# Mutating a minibinder against a Lactococcus capsid protein

The target is a capsid protein from Lactococcus, or possibly one domain of it.

Target sequence: MANDFLECLTTSINDIPGLKMKAVMNYPDETESLGVYALPGGRISGGDMLGRVKMTLNFEIAIHTKSIEIANNTMWEISKVLGDLSLDIPSQNGSYEFESLEPEAPSLNERDEKGWYLFILDLTATIITNKGEIANG

Starting minibinder: SRVRVELGANTTVTVRLDDQTAVFTVRQILGDIYEVEARATDGDDEWDGDTFFTTATNLRAFLEGLLNNELAFRHYVRRQRERSLRRQ

A model of the two together, with the target as the first chain:
């Protein structure tokens, strides 16, 4: 079975009460939108040579909007929820065990000439993968 | 139509837009875990990117995102150039 962390992360974001827009698993498009996607930078930090690997994975959340108020409110609320010490993002298919997620502070990355803001929020997740994810005979 | 990525044991994926190019050399190392070496160019500038580990699902989503969304690719190249400069 495939590792479903990105899907579970996206669902956890979309379960935050009061969000103004639904996050998609992609970079935002040219309209007002919220995206969640993988970044380079994952590392392996340990593992059981017979099965399980502890690793970090990097992600970014980005919001594209003309409203600095929407950008700030959305991204800081997401950061607050994802930075809660009690956060749990369990796998829905048993492909990983969740250990932790560390969000950075949201920041303005870019403002274009048409007045669109791009705010970003980088995340580092630590998970323990299950080698048995390859269930195929 | 949307470009899809199929991951093998050793795969090279190239993303190109205008003067920007990123090349990803992908190697399966353990089950669903992949090692990726990235390189990028932007005009006359060239830099070695990160070597990193990820899962097949994340890698497919990442590469297909870059292949199918010009804004995503331009953002990626900009961010990787910034990260490369900070490593020096």

Nothing here is measured in a lab: every structure and every outcome is a computed prediction.

## Trial 1: T54->A

Is the T54->A variant worth synthesizing if the goal is tighter binding?

Result: No, it is predicted to bind far more weakly than the parent, meaning the best design so far, and is dropped. Binder T54, in strand 5, only grazes target M55 and L57, and alanine makes no lasting contact. Despite some new packing nearby, binder F53 and T57 lose their hydrogen bonds to the backbone of target G42 and N3. Threonine suits a β-strand better than alanine does, so it may help hold its neighbours in place.

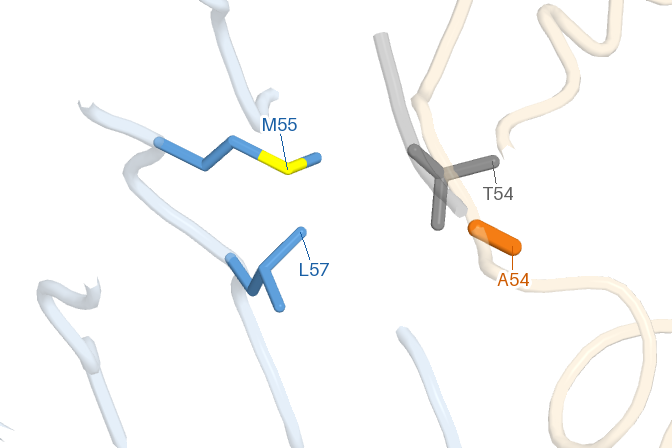
T54->A beside target M55 and L57, with the old side chain gray, the new one orange and target residues blue. These views use one predicted model apiece and draw its polar contacts as dashes; the text counts only contacts that most of the models share.

## Trial 2: F52->R, T54->W, G65->L, L71->R

How do these mutations affect the thermodynamic favourability of binding?

Result: It is predicted to go up, and this variant becomes the parent. Binder W54 lies against target L39, P40 and G41, while L65 in helix 1 reaches target Y37, which glycine could not. In helix 2, R71 keeps leucine's packing on target Y27 and E30 and adds hydrogen bonds to the backbone of P28 and D29, a good use of arginine in an acidic loop. Binder R52 looks less comfortable, losing target P40 and sitting near the like charge of R43. No single mutation can take the credit.

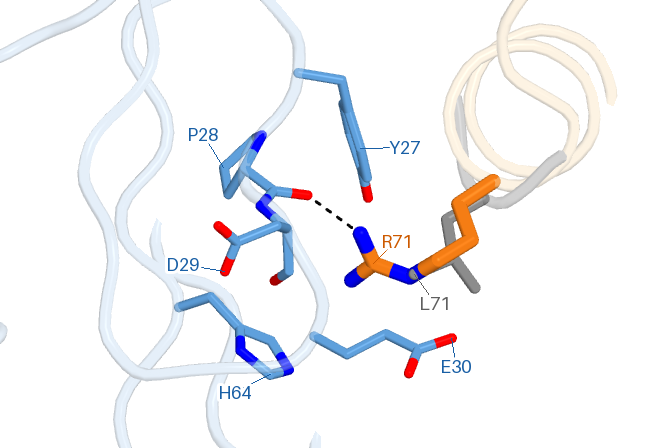
L71->R with target Y27, P28, D29, E30 and H64.

## Trial 3: D50->A, T51->N, N58->F, H75->L

How does this variant bind compared with the parent?

Result: It is predicted to bind much more weakly, and the parent stays. No reliable bound arrangement emerges, so only the old contacts offer clues. Binder loop residues 50 and 51 have no steady partners. In helix 1, N58 rests on target F59, where a ring may not fit, and leucine at 75 in helix 2 cannot reproduce histidine's hydrogen bond to target E60.

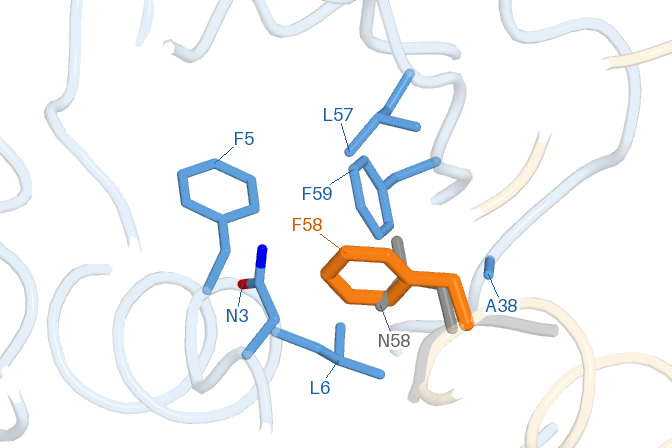
N58->F with target N3, F5, L6, A38, L57 and F59.

## Trial 4: Q28->R

After Q28->R, how well does the binder bind?

Result: Probably about as well as before, by the prediction, so the mutation is not kept. Binder Q28 in strand 2 has no stable contact, and arginine merely brushes target A135. The added charge seems to find no useful partner.

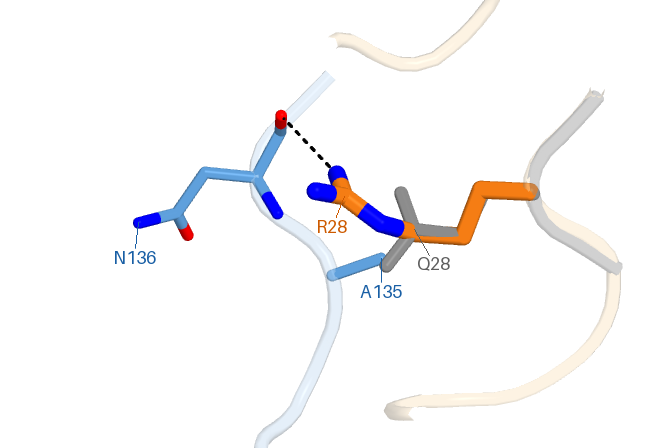
Q28->R near target A135 and N136.

## Trial 5: F62->L, R71->K, H75->Y, Y76->E

Does binding get better or worse with this variant?

Result: Far worse, the prediction says, and the parent stands. The complex cannot be modelled with confidence. In the parent, binder F62 and Y76 both cover target P40, so a smaller side chain and a charged one probably serve that nonpolar spot poorly. The hydrogen bonds from binder R71 and H75 are also at risk, and the causes cannot be separated.

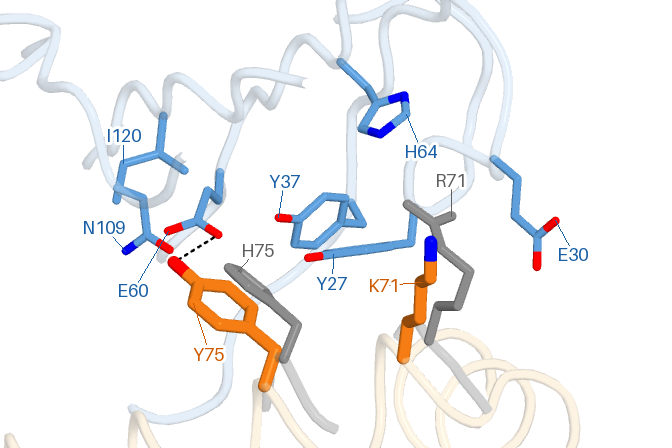
H75->Y and R71->K with target Y27, E30, Y37, E60, H64, N109 and I120.

## Trial 6: L30->Q, F62->L, R71->F

Is this variant worth making for tighter binding?

Result: No, predicted binding falls sharply, and the variant is discarded. The binder shifts on the target: its L62 meets target Y27 instead of A38 and P40, and its W54 leaves L39 and P40. Binder F71 touches target P28, D29 and H64, but its ring cannot donate arginine's hydrogen bonds. Binder Q30 in strand 2 gains packing on target K131, evidently too little to compensate.

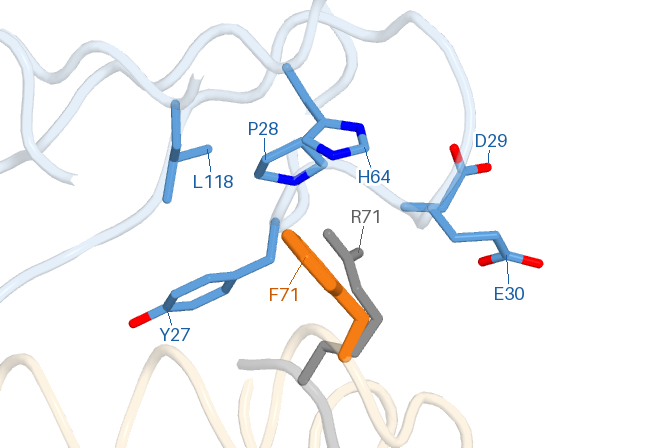
R71->F with target Y27, P28, D29, E30, H64 and L118.

## Trial 7: F62->R

What does F62->R do to the favourability of binding?

Result: It goes down steeply in the prediction, so F62 stays. This one change in helix 1 leaves no credible docked structure. Binder F62 sits on target A38 and P40, small nonpolar residues that presumably offer nothing to offset burying a charge.

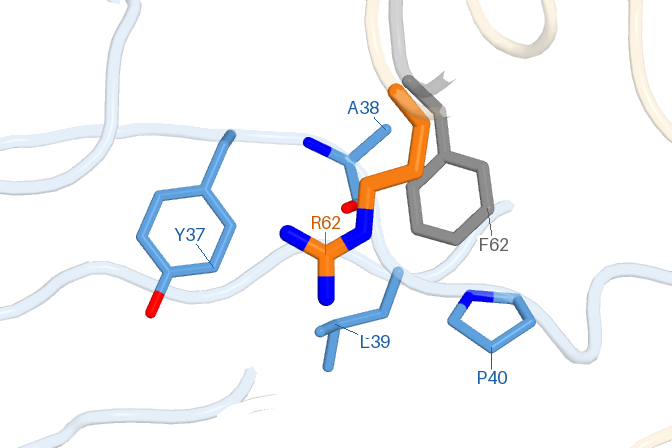
F62->R with target Y37, A38, L39 and P40.

## Trial 8: L30->F, T57->I, R79->Y, R83->K

How does this variant compare with the parent?

Result: It is expected to bind more weakly and is set aside. In helix 2, binder R79 forms salt bridges with target E60 and D122, which uncharged tyrosine hardly reaches. I57 in helix 1 still touches target N3 but lacks threonine's hydroxyl and loses the backbone hydrogen bond. Binder F30 only skims target K131, and K83 gives up marginal contacts. The lost polar bonds are the likeliest cause.

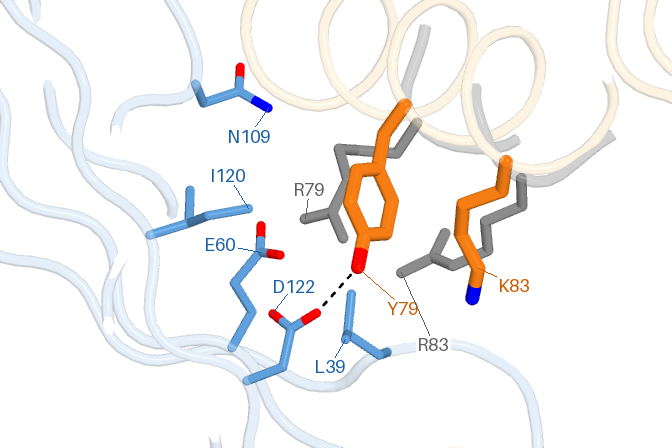
R79->Y and R83->K with target L39, E60, N109, I120 and D122.

## Trial 9: H75->A

After H75->A, how well does the binder hold the target?

Result: Far less well, according to the prediction, so H75 is retained. Alanine still touches target Y27, but the hydrogen bond to target E60 disappears. Binder N69 also loses its bond to target N26, and binder R71 its packing on D29. Histidine seems to anchor this region by both packing and hydrogen bonding.

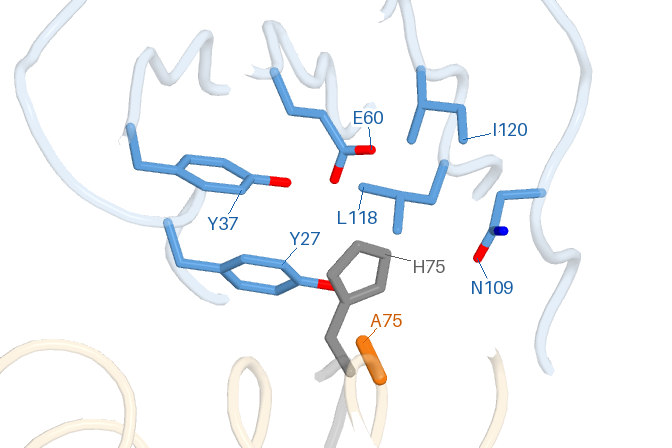
H75->A with target Y27, Y37, E60, N109, L118 and I120.

## Trial 10: N69->Q

Is binding better or worse with N69->Q?

Result: Worse, in the prediction, and the parent is unchanged. Both amides at this binder loop position hydrogen-bond to target N26. Binder R71 loses its packing on target D29, while binder I33 gains V53. The longer side chain may strain the loop, but the contacts do not clearly explain the decline.

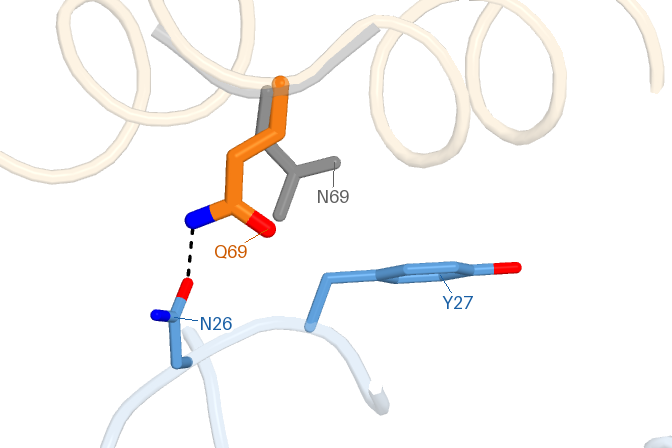
N69->Q with target N26 and Y27.

## Trial 11: F53->T, R71->A, H75->A, E82->S

Would this variant be worth synthesizing for a tighter grip?

Result: No, it is predicted to bind far worse and is dropped. The binder moves, and T53 in strand 5 loses phenylalanine's packing on target I44 and the backbone pairing with G42. Binder A71 and A75 keep only target Y27, without their hydrogen bonds, while S82 loses a faint touch on N109. H75->A is very costly alone, so the others' share is unclear.

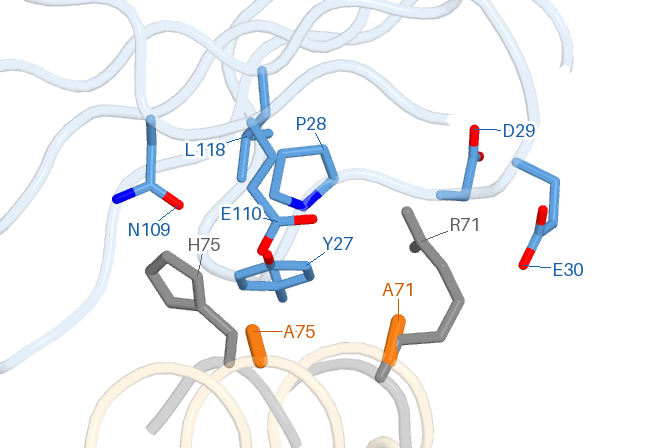
R71->A and H75->A with target Y27, P28, D29, E30, N109, E110 and L118.

## Trial 12: R78->D

How does R78->D affect the favourability of binding?

Result: It is predicted to go down, so R78 stays. From helix 2, binder R78 hydrogen-bonds to target N109 and forms a salt bridge with E110. Aspartate makes neither contact, probably because it is short and carries the same charge as E110.

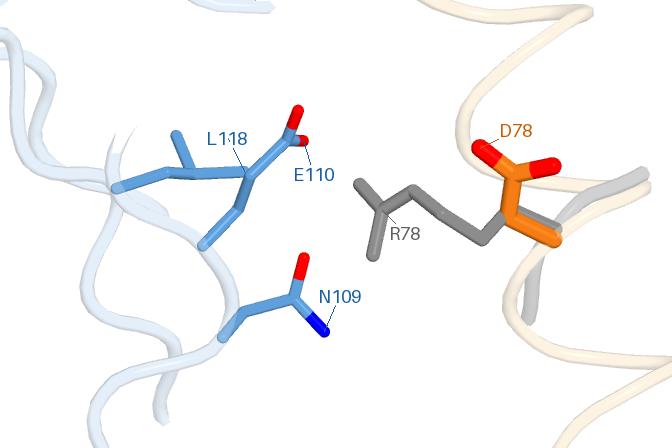
R78->D with target N109, E110 and L118.

## Trial 13: F62->I

How does the F62->I variant bind relative to the parent?

Result: It binds more weakly in the prediction and is not kept. Binder I62 retains target A38 and P40 and adds L39, but binder W54 loses L39 and binder N58 loses F59. New hydrogen bonds elsewhere do not make up the difference. Isoleucine costs less than arginine here, suggesting that nonpolar character matters and that a flat ring fits best.

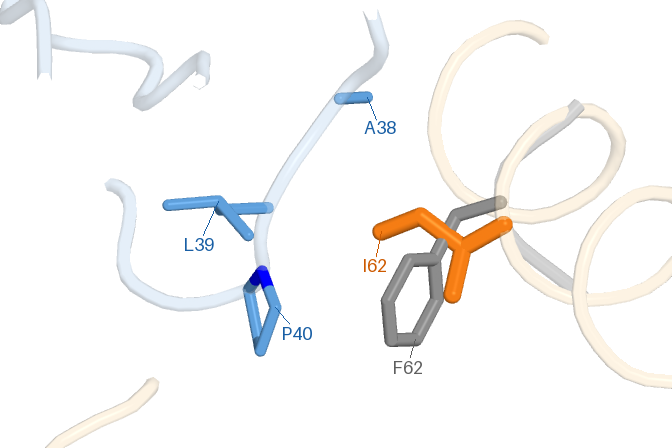
F62->I with target A38, L39 and P40.

## Trial 14: N69->V

After N69->V, how well does the binder bind?

Result: Less well than before, the prediction suggests, so N69 remains. Valine cannot make the side-chain hydrogen bond to target N26 and only grazes N26 and Y27. Since glutamine also falls short, this binder loop seems to need both asparagine's polarity and its length.

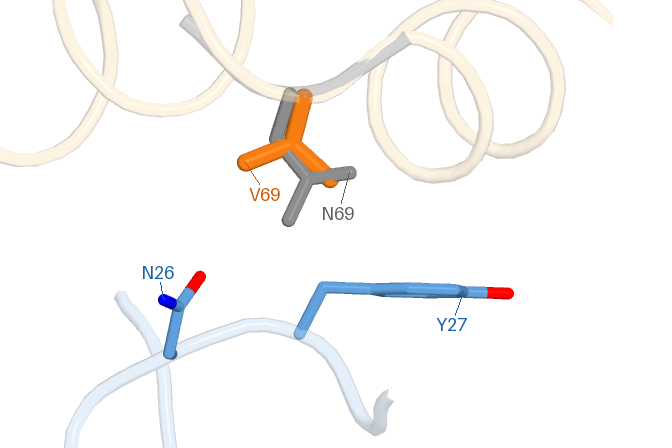
N69->V with target N26 and Y27.

## Trial 15: R52->H

Does R52->H make binding worse or better?

Result: Better, by the prediction, and this variant becomes the parent. Binder H52 in strand 5 keeps the packing on target G41, and binder T55 now rests on target L57. Histidine is mostly neutral, so it plausibly relieves the repulsion between arginine and target R43.

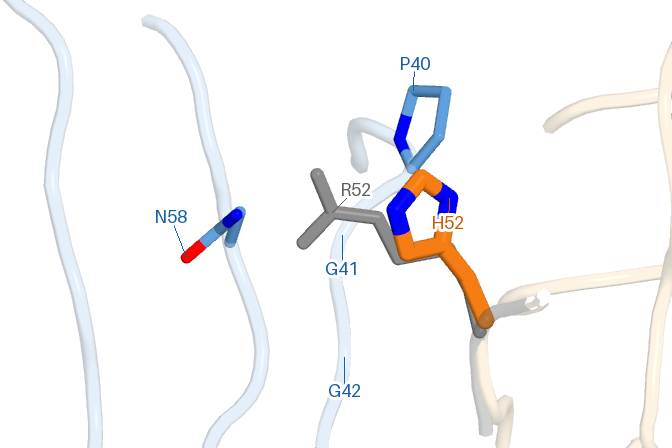
R52->H with target P40, G41, G42 and N58.

## Trial 16: L30->V, N58->D, R71->L

Is this variant worth making to tighten binding?

Result: No, it is expected to bind worse, and the parent stays. Binder L71 keeps only target Y27, giving up arginine's contacts with P28, D29 and E30. Binder D58 still touches target A38 and F59 but puts a charge against them, and V30 has only a glancing contact with target K131. The loss at 71 is the most visible, though it is not isolated.

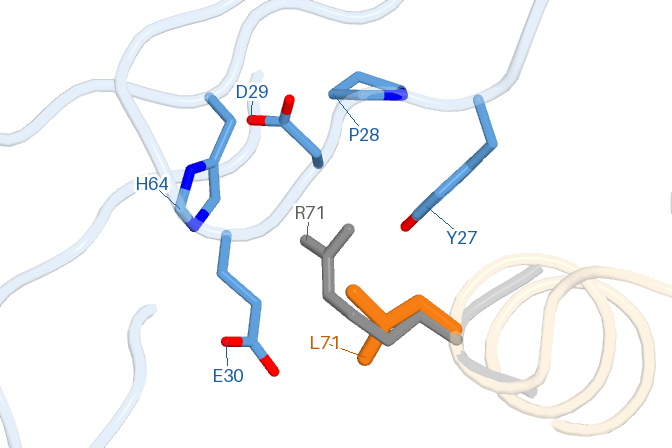
R71->L with target Y27, P28, D29, E30 and H64.

## Trial 17: H52->W

How does H52->W change the favourability of binding?

Result: It goes down in the prediction, so H52 is kept. Tryptophan covers more of the target, adding P40 and G42 to G41, and binder W54 gains a hydrogen bond to the backbone of target L39. However, binder T55 loses target L57 and binder N58 loses A38. The larger ring may displace its neighbours, so extra contact need not help.

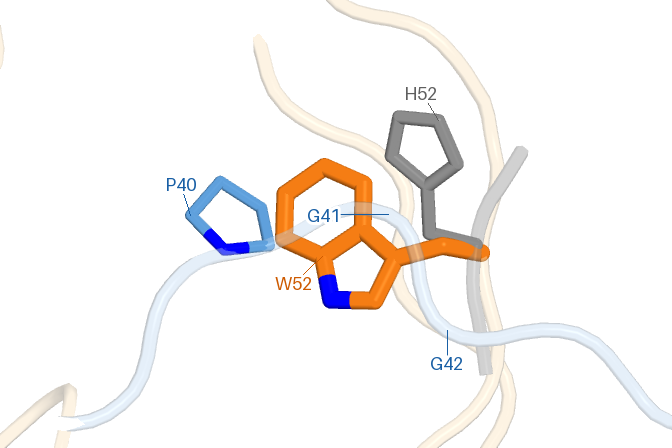
H52->W with target P40, G41 and G42.

## Trial 18: Q28->R, L30->F, R79->K

How does this variant bind compared with the parent?

Result: It is predicted to bind more tightly and becomes the parent. Binder F30 lies against target K131, and the adjacent binder G31 and D32 form backbone hydrogen bonds with that residue. Binder K79 preserves the salt bridges to target E60 and D122, while R28 has no steady contact. The new backbone pairing may explain the gain, but F30 makes little contact in trial 8, so it cannot be credited alone.

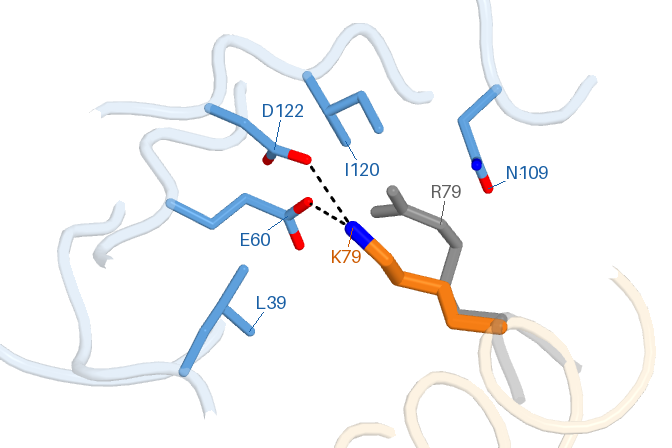
R79->K with target L39, E60, N109, I120 and D122.

## Trial 19: I29->P, I33->V, L65->F, R78->A

After these mutations, how well does the binder bind?

Result: Much less well, as predicted binding goes, and the variant is dropped. No dependable complex is obtained. Proline at binder position 29 lacks a backbone NH and may distort strand 2, just before the loop that pairs with target K131. V33 shortens a side chain that touches target V53 and K131, F65 adds bulk against Y37, and A78 cannot bond to N109 or E110. Any of these could contribute.

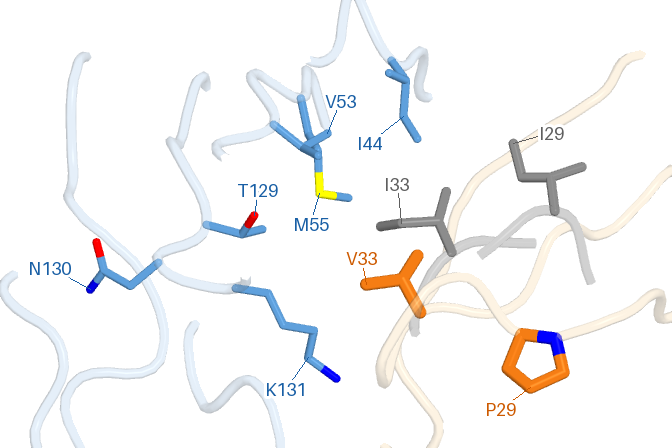
I33->V and I29->P with target I44, V53, M55, T129, N130 and K131.

## The final design

The best design comes from trial 18 and is predicted to bind far better than the start, with a confidently modelled interface. It carries Q28->R, L30->F, F52->H, T54->W, G65->L, L71->R and R79->K.

Final sequence: SRVRVELGANTTVTVRLDDQTAVFTVRRIFGDIYEVEARATDGDDEWDGDTHFWTATNLRAFLELLLNNERAFRHYVRKQRERSLRRQ

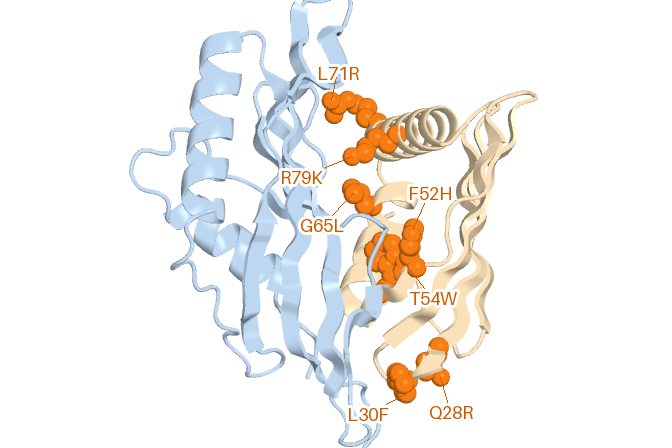
The final complex, with the target pale blue, the binder pale orange and side chains that differ from the start as orange spheres.

## What this target wants from a binder

The predictions favor nonpolar cover for the target's stretch from Y37 to P40, supplied by binder W54, F62, L65 and Y76, with F62 the best supported by single mutations. Beside them, binder F53 pairs with the backbone of target G42 and covers I44, while a compact, mostly neutral histidine suits position 52. At the edges, binder G31 and D32 pair with target K131, and binder T57 bonds to target N3.

The target's acidic regions favor hydrogen-bond donors and positive charge: binder R71 for the Y27 to E30 loop, H75 for E60, R78 for N109 and E110, and K79 for E60 and D122. Asparagine is the best residue tried at binder position 69.

The predictions argue against arginine or isoleucine at binder position 62, arginine or tryptophan at 52, alanine at 54 or 75, and an acid at 78.